Designing a nanobody against an enterococcal LytTR family protein

A proline sits in a loop just beyond a short helix, with aspartate and glutamate side chains close on either side. It is a small nonpolar landmark on an acidic stretch of the target, a LytTR family DNA-binding domain-containing protein from Enterococcus. The structures and outcomes described here all come from computation, and none has been checked by experiment.

The target sequence: MKDSQTEKNQIQKVLNSCHQKTFIDRLPNQRHLSFLMGSRSIRVDISTIYFIETSPTPHKLILYGEDIMYEFYGKMDDLTDEYPELLRVHKSFLINPHQIKSIDYKSRTIIFPEEYSCNFPLVKTKLLKKMFHN

The starting binder, a nanobody (VHH): EVQLVESGGGLVQPGGSLRLSCAASGYTSNIIRVGWYRQAPGKGREFVAAIIVDVDERYADSVKGRFTISRDNSKNTVYLQMNSLRAEDTAVYYCAAIVSGSGFRAYWGQGTQVTVSS

Predicted complex (target, then binder):
Amino acid sequence: MKDSQTEKNQIQKVLNSCHQKTFIDRLPNQRHLSFLMGSRSIRVDISTIYFIETSPTPHKLILYGEDIMYEFYGKMDDLTDEYPELLRVHKSFLINPHQIKSIDYKSRTIIFPEEYSCNFPLVKTKLLKKMFHN
Amino acid sequence: EVQLVESGGGLVQPGGSLRLSCAASGYTSNIIRVGWYRQAPGKGREFVAAIIVDVDERYADSVKGRFTISRDNSKNTVYLQMNSLRAEDTAVYYCAAIVSGSGFRAYWGQGTQVTVSS
């Protein structure tokens, strides 16, 4: 009886762990950003993204990340809405806050690894200070 | 930690209304965005509406004019008023809070079912 109850408790812990893992995997919080590039469907781990900017090419965006760069058709507002893990700091920039190396508040510049950078408007300064310096 | 509890889902006829609530508790002072997302069976996650600190509310095109997001800071609660509901609004609705600070994280509720059916 006691061994049976202990086994049930262990089974319940495993089920809870599996449910939690499966629940996280099935939550709307996507770990990948996906897009089409020609005939290919590309999936990018969000954690590797530095930022996404509007391309000089109409209707295209450019994604920069760890050893990656992609240009693809997309709308910045759509990505901003779909991926709450990313922060819209400018009409032209959607950034990964976890990849920020430093923020220069005088020049209003966000610095990422490999010397990538993007600018932010003055009105975003308080948000970035609160976010980055917590 | 932030905990989110959704409520207000249910079964409603087409053209009806529901109001969803997302009550936040825990370390809520660092929340910078609260949004509603939905997932219908066999489909991916779809953005519905969001309130973002220092920015206007955002809505998906499919819900503009029918849904209204609002907040009551005294209760740490965000609402989604859903009017003129349609069959295609049937989904599990989740709220998500984006918290600034160490770890910059999204916290998700468990979801509340909305079913629009005759």

Residues are numbered sequentially along each chain, without an antibody numbering scheme. Each mutant is made from the incumbent, the best design so far, and is compared with it. The starting nanobody has no reliable placement on the target.

1. What happens when R33E in CDR1 is combined with G103V in CDR3? The mutant ranks worse. One substitution reverses a charge and the other puts a branched side chain on a flexible stretch of backbone. Neither parent nor mutant docks reliably, so contacts cannot explain the result, and the two effects cannot be separated. Both substitutions are dropped.

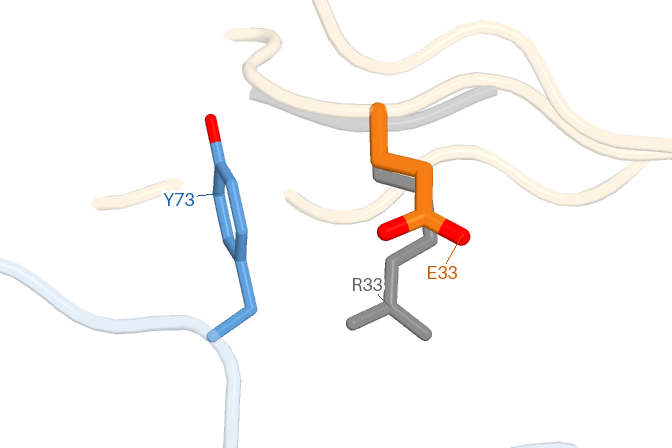
R33E near target Tyr73, with the old binder laid onto the new pose, the old side chain in gray, the new one in orange and target residues in blue. Dashes in these pictures mark polar contacts in a single prediction; the text goes by what most predictions agree on, which may be fewer bonds.

2. How does R33W fare on its own? Computed binding goes down. Tryptophan offers a broad aromatic face in place of arginine's positive charge, but the nanobody still finds no definite position. The starting design remains the incumbent.

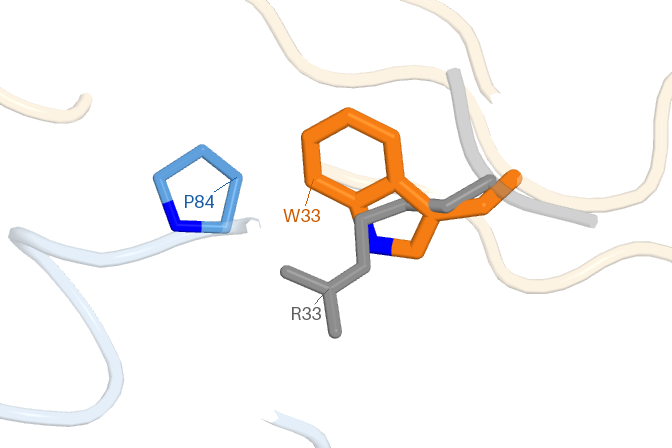
R33W near target Pro84, with the old binder laid onto the new pose.

3. What does N30K do in CDR1? Predicted affinity decreases. Lysine is longer than asparagine and adds a positive charge, which might seem to suit a target with acidic patches. The placement stays uncertain, however, so no contact accounts for the loss. Asn30 is kept.

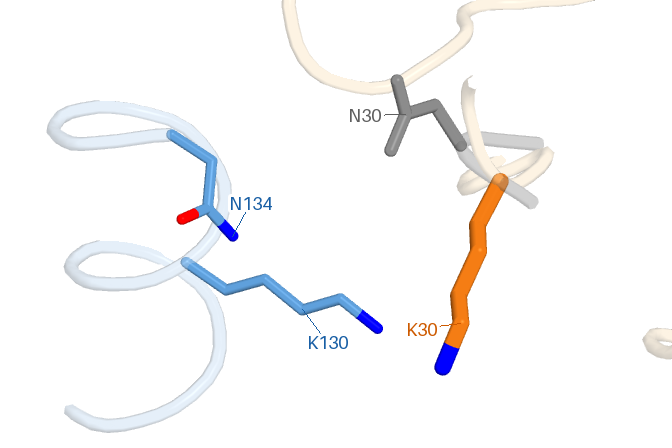
N30K with target Lys130 and Asn134.

4. And R58Y, in CDR2? This mutant ranks worse than the incumbent. Tyrosine can donate a hydrogen bond but lacks the charge needed for a salt bridge. With both complexes poorly defined, it is unclear whether that is the cause. Arg58 stays.

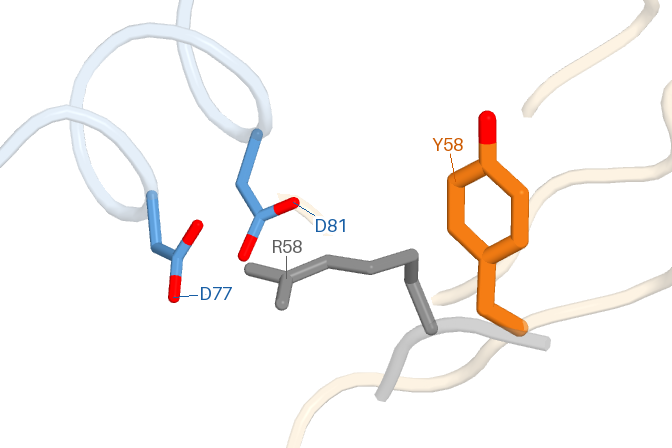
R58Y with target Asp77 and Asp81.

5. What comes of F104L in CDR3? Computed binding goes down. Leucine keeps the position hydrophobic while giving up the flat ring and some bulk. Again there is no dependable pose to interpret, and the starting sequence stands.

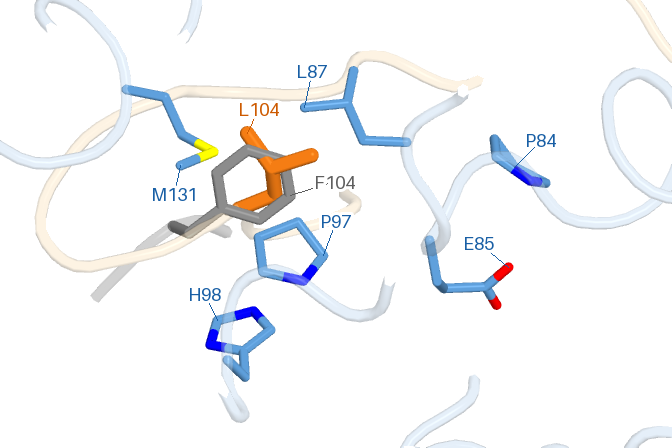
F104L among target Pro84, Glu85, Leu87, Pro97, His98 and Met131.

6. What is the effect of R33Y? Predicted affinity decreases, and the docking remains unresolved. Glutamate, tryptophan and tyrosine have now each appeared here in a lower-ranking mutant. All lack arginine's positive charge, which hints that the charge is useful, though no contact yet shows why. Arg33 is retained.

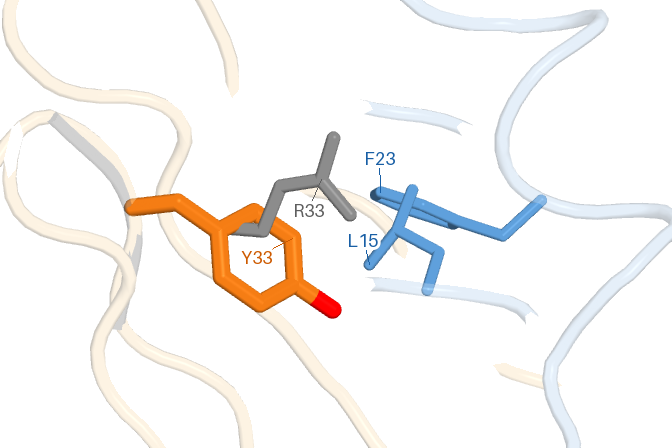
R33Y near target Leu15 and Phe23, with the old binder laid onto the new pose.

7. How does the design respond to S100A in CDR3? It ranks better. The nanobody now takes up a well-defined position, with Ala100 resting against target Lys130 in a helix near the end of the chain. Alanine is serine without the hydroxyl, and a plain methyl group probably sits more comfortably beside the hydrocarbon part of a lysine. This mutant becomes the incumbent.

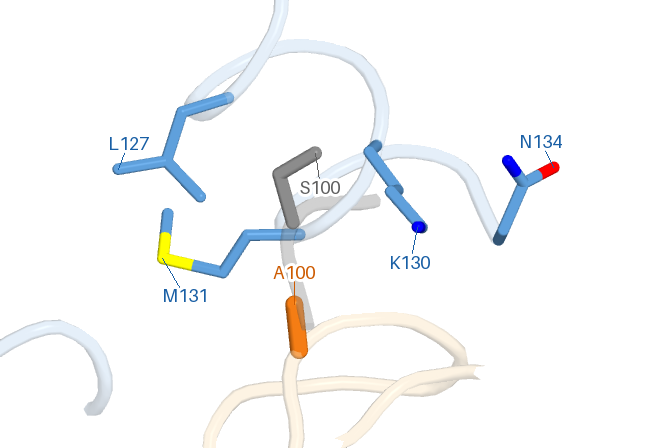
S100A with target Leu127, Lys130, Met131 and Asn134.

8. What follows from S102Y, further along CDR3? Computed binding is essentially unchanged. Binder Ser102 hydrogen-bonds to the backbone of target Asn134 through both its own backbone and its side chain. Tyrosine keeps only the backbone link, while framework Arg45 gains a hydrogen bond to the backbone of target Glu82. The changes may offset each other, or the serine hydroxyl may matter little. The substitution is not carried forward.

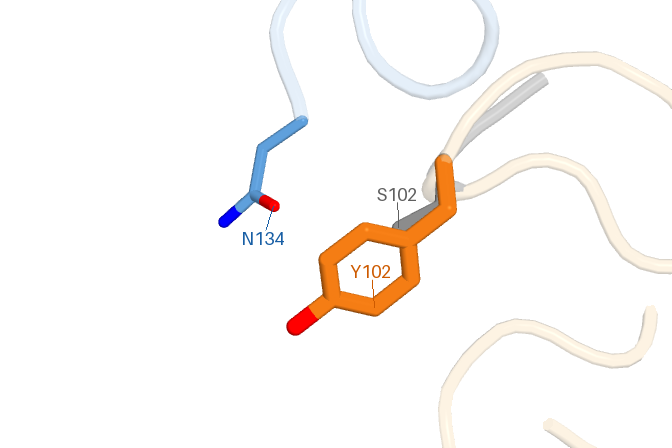
S102Y beside target Asn134.

9. What does R58P do to the incumbent? Predicted affinity decreases sharply. In the incumbent, binder Arg58 forms a salt bridge with target Asp81, whereas the mutant has no reliable pose at all. Proline removes the charge, as tyrosine did earlier, and its ring also restricts the backbone and removes an amide hydrogen. Loss of the ion pair is a likely cause, perhaps compounded by distortion of CDR2. Arg58 is kept.

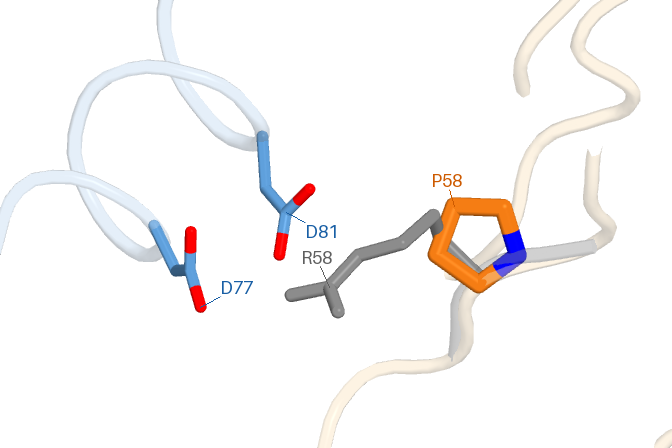
R58P with target Asp77 and Asp81, the mutant laid onto the earlier design's pose.

10. How does A106V in CDR3 compare? Computed binding goes up by a large margin. Ala106 has no consistent contact with the target, but valine reaches Pro84 and lies against it. Elsewhere, binder Arg33 trades a hydrogen bond to the backbone of target Asp81 for a salt bridge with its side chain. Binder Arg58 also settles against Asp81, Arg45 hydrogen-bonds to the backbone of target Glu82, and Asn30 loses touch with target Lys130. The extra methyl groups plausibly fill a gap beside the proline ring and seat the nanobody so that its arginines meet the acidic helix more favorably. The new incumbent carries S100A and A106V.

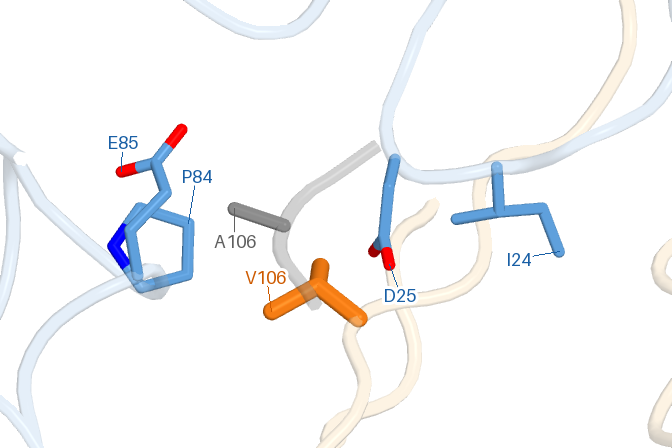
A106V with target Ile24, Asp25, Pro84 and Glu85.

11. What about G103H in CDR3? The mutant ranks worse. Binder Gly103 makes a backbone-to-backbone hydrogen bond with target Met131, while histidine only grazes that residue. Glycine permits backbone angles and close approaches that other residues find difficult, so a side chain probably pushes the loop out of register. The earlier mutant containing G103V is compatible with this reading, although it cannot test it. Gly103 stays.

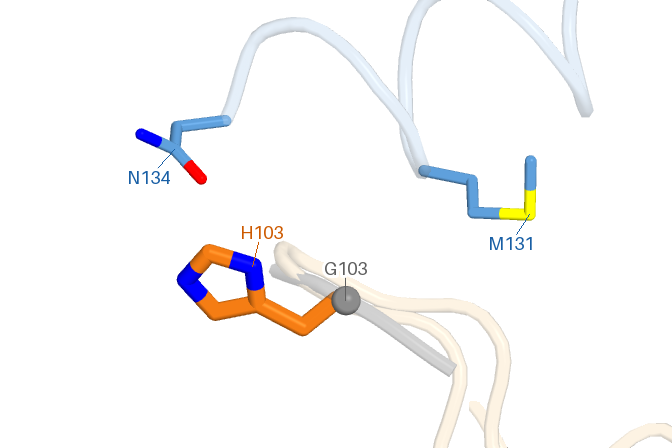
G103H with target Met131 and Asn134.

12. What results from pairing I32V in CDR1 with V106R in CDR3? Predicted affinity decreases steeply, and the complex loses its defined arrangement. In the incumbent, Ile32 only brushes target Leu87 and Leu127, and Val106 lies against target Pro84. Replacing a compact hydrophobic group with a long charged one could well spoil the fit at the proline. Shortening Ile32 may also contribute, and neither substitution is tested alone. Both are discarded.

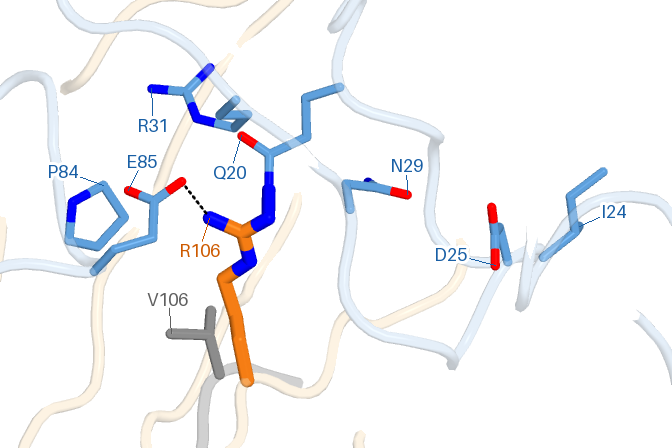
V106R with target Gln20, Ile24, Asp25, Asn29, Arg31, Pro84 and Glu85.

13. Where does F104S leave the design? It ranks far worse. Binder Phe104 nestles among target Glu85, Leu87, Pro97 and Met131, and also makes a backbone hydrogen bond with His98. With serine, no dependable pose remains. A small polar side chain presumably leaves this largely hydrophobic pocket empty. Since leucine also ranked worse in the starting design, the size or shape of the ring seems to matter as well as its hydrophobicity. Phe104 is retained.

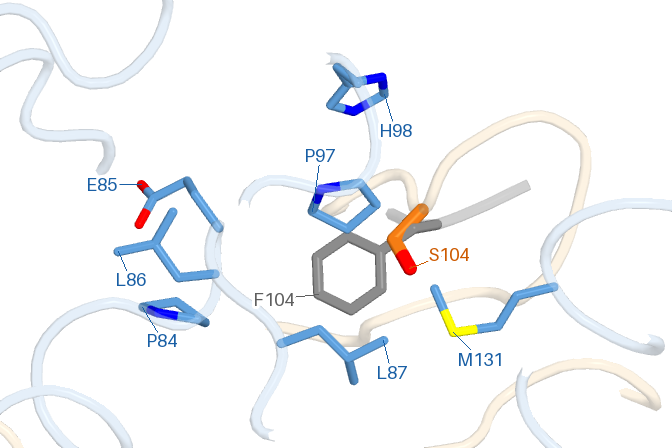
F104S among target Pro84, Glu85, Leu86, Leu87, Pro97, His98 and Met131.

14. What do G101L and S102R do together in CDR3? Computed binding goes up. Binder Gly101 makes only glancing contact with target Lys130, Met131 and Asn134, whereas leucine rests against Lys130. Arg102 preserves the backbone-to-backbone hydrogen bond that Ser102 now has with Lys130, and it lies along Asn134 in place of serine's hydrogen bond to that residue's backbone. The longer side chains may cover the end of the target helix more fully, but the gain cannot be assigned to either alone. Both join the incumbent.

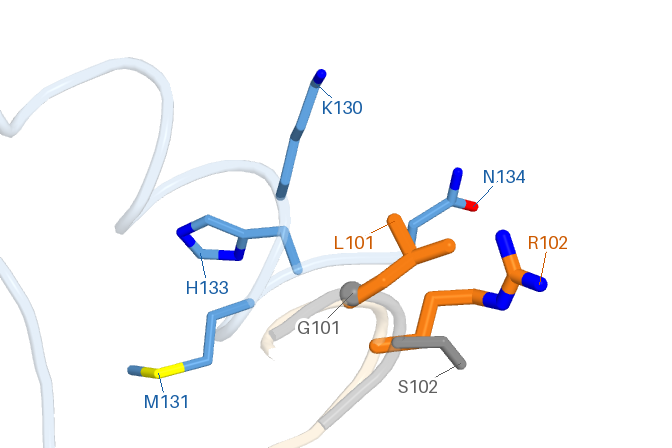
G101L and S102R with target Lys130, Met131, His133 and Asn134.

15. How does R33W behave in this background? Predicted affinity decreases. Binder Arg33 forms a salt bridge with target Asp81 and a hydrogen bond to the backbone of Thr80. Tryptophan gives up both and leans on Pro84 instead. That nonpolar contact apparently does not make up for a positive charge at the end of an acidic helix, a reading that fits every replacement tried at this position. The incumbent holds.

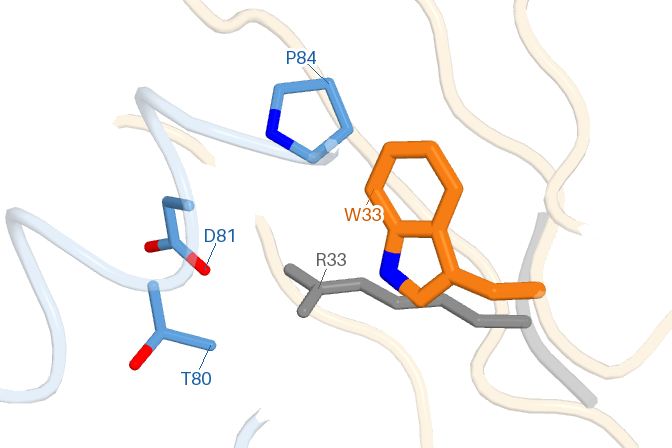
R33W with target Thr80, Asp81 and Pro84.

16. What is the effect of D56A in CDR2? The mutant ranks about the same. Neither aspartate nor alanine makes a lasting contact with the target, which probably explains why removing the charge matters so little. Binder Arg33 loses its hydrogen bond to the backbone of target Thr80, with no evident cost. The substitution is not adopted.

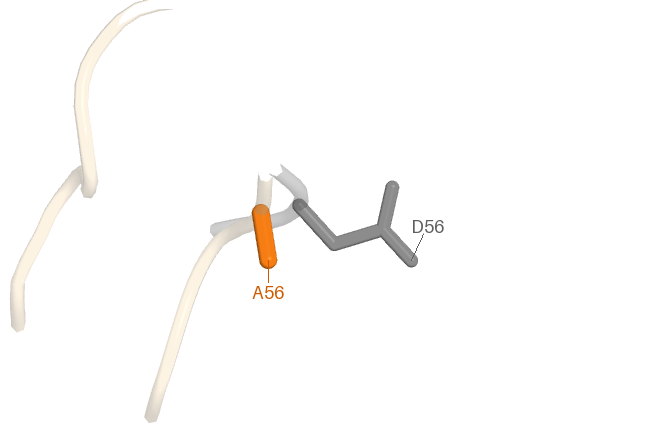
D56A, with no target residue close enough to be drawn.

The best design overall is mutant 14, which carries S100A, G101L, S102R and A106V, all in CDR3. It ranks far better than the start and has a confidently modelled interface.

Its sequence: EVQLVESGGGLVQPGGSLRLSCAASGYTSNIIRVGWYRQAPGKGREFVAAIIVDVDERYADSVKGRFTISRDNSKNTVYLQMNSLRAEDTAVYYCAAIVALRGFRVYWGQGTQVTVSS

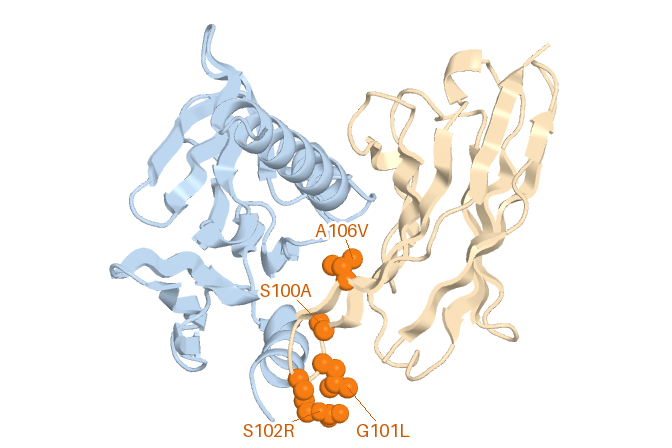
The whole final complex, with the target in pale blue, the binder in pale orange and the side chains that differ from the start as orange spheres.

For the target's acidic stretch, the predictions favor positive side chains. Binder Arg33 pairs with Asp81, Arg58 with Asp77 and Asp81, and framework Arg45 with Glu85. Around target Pro84 they favor nonpolar cover, supplied by a compact valine at binder position 106 together with Ile98 and framework Tyr37 and Trp108. The pocket bordered by target Leu87, Pro97 and Met131 appears to need a large aromatic residue, Phe104.

Along target Lys130 to Asn134, the predictions favor a CDR3 that lies close enough for backbone hydrogen bonds. That means alanine at binder position 100, which ends up against Met131, glycine at 103, and Leu101 with Arg102 as a pair. Position 102 seems tolerant of different side chains, and position 56 accepts alanine. The changes to avoid, on these predictions, are removing the charge at 33 or 58, adding a side chain at 103, shrinking the ring at 104 and, less certainly, putting a long charged residue at 106.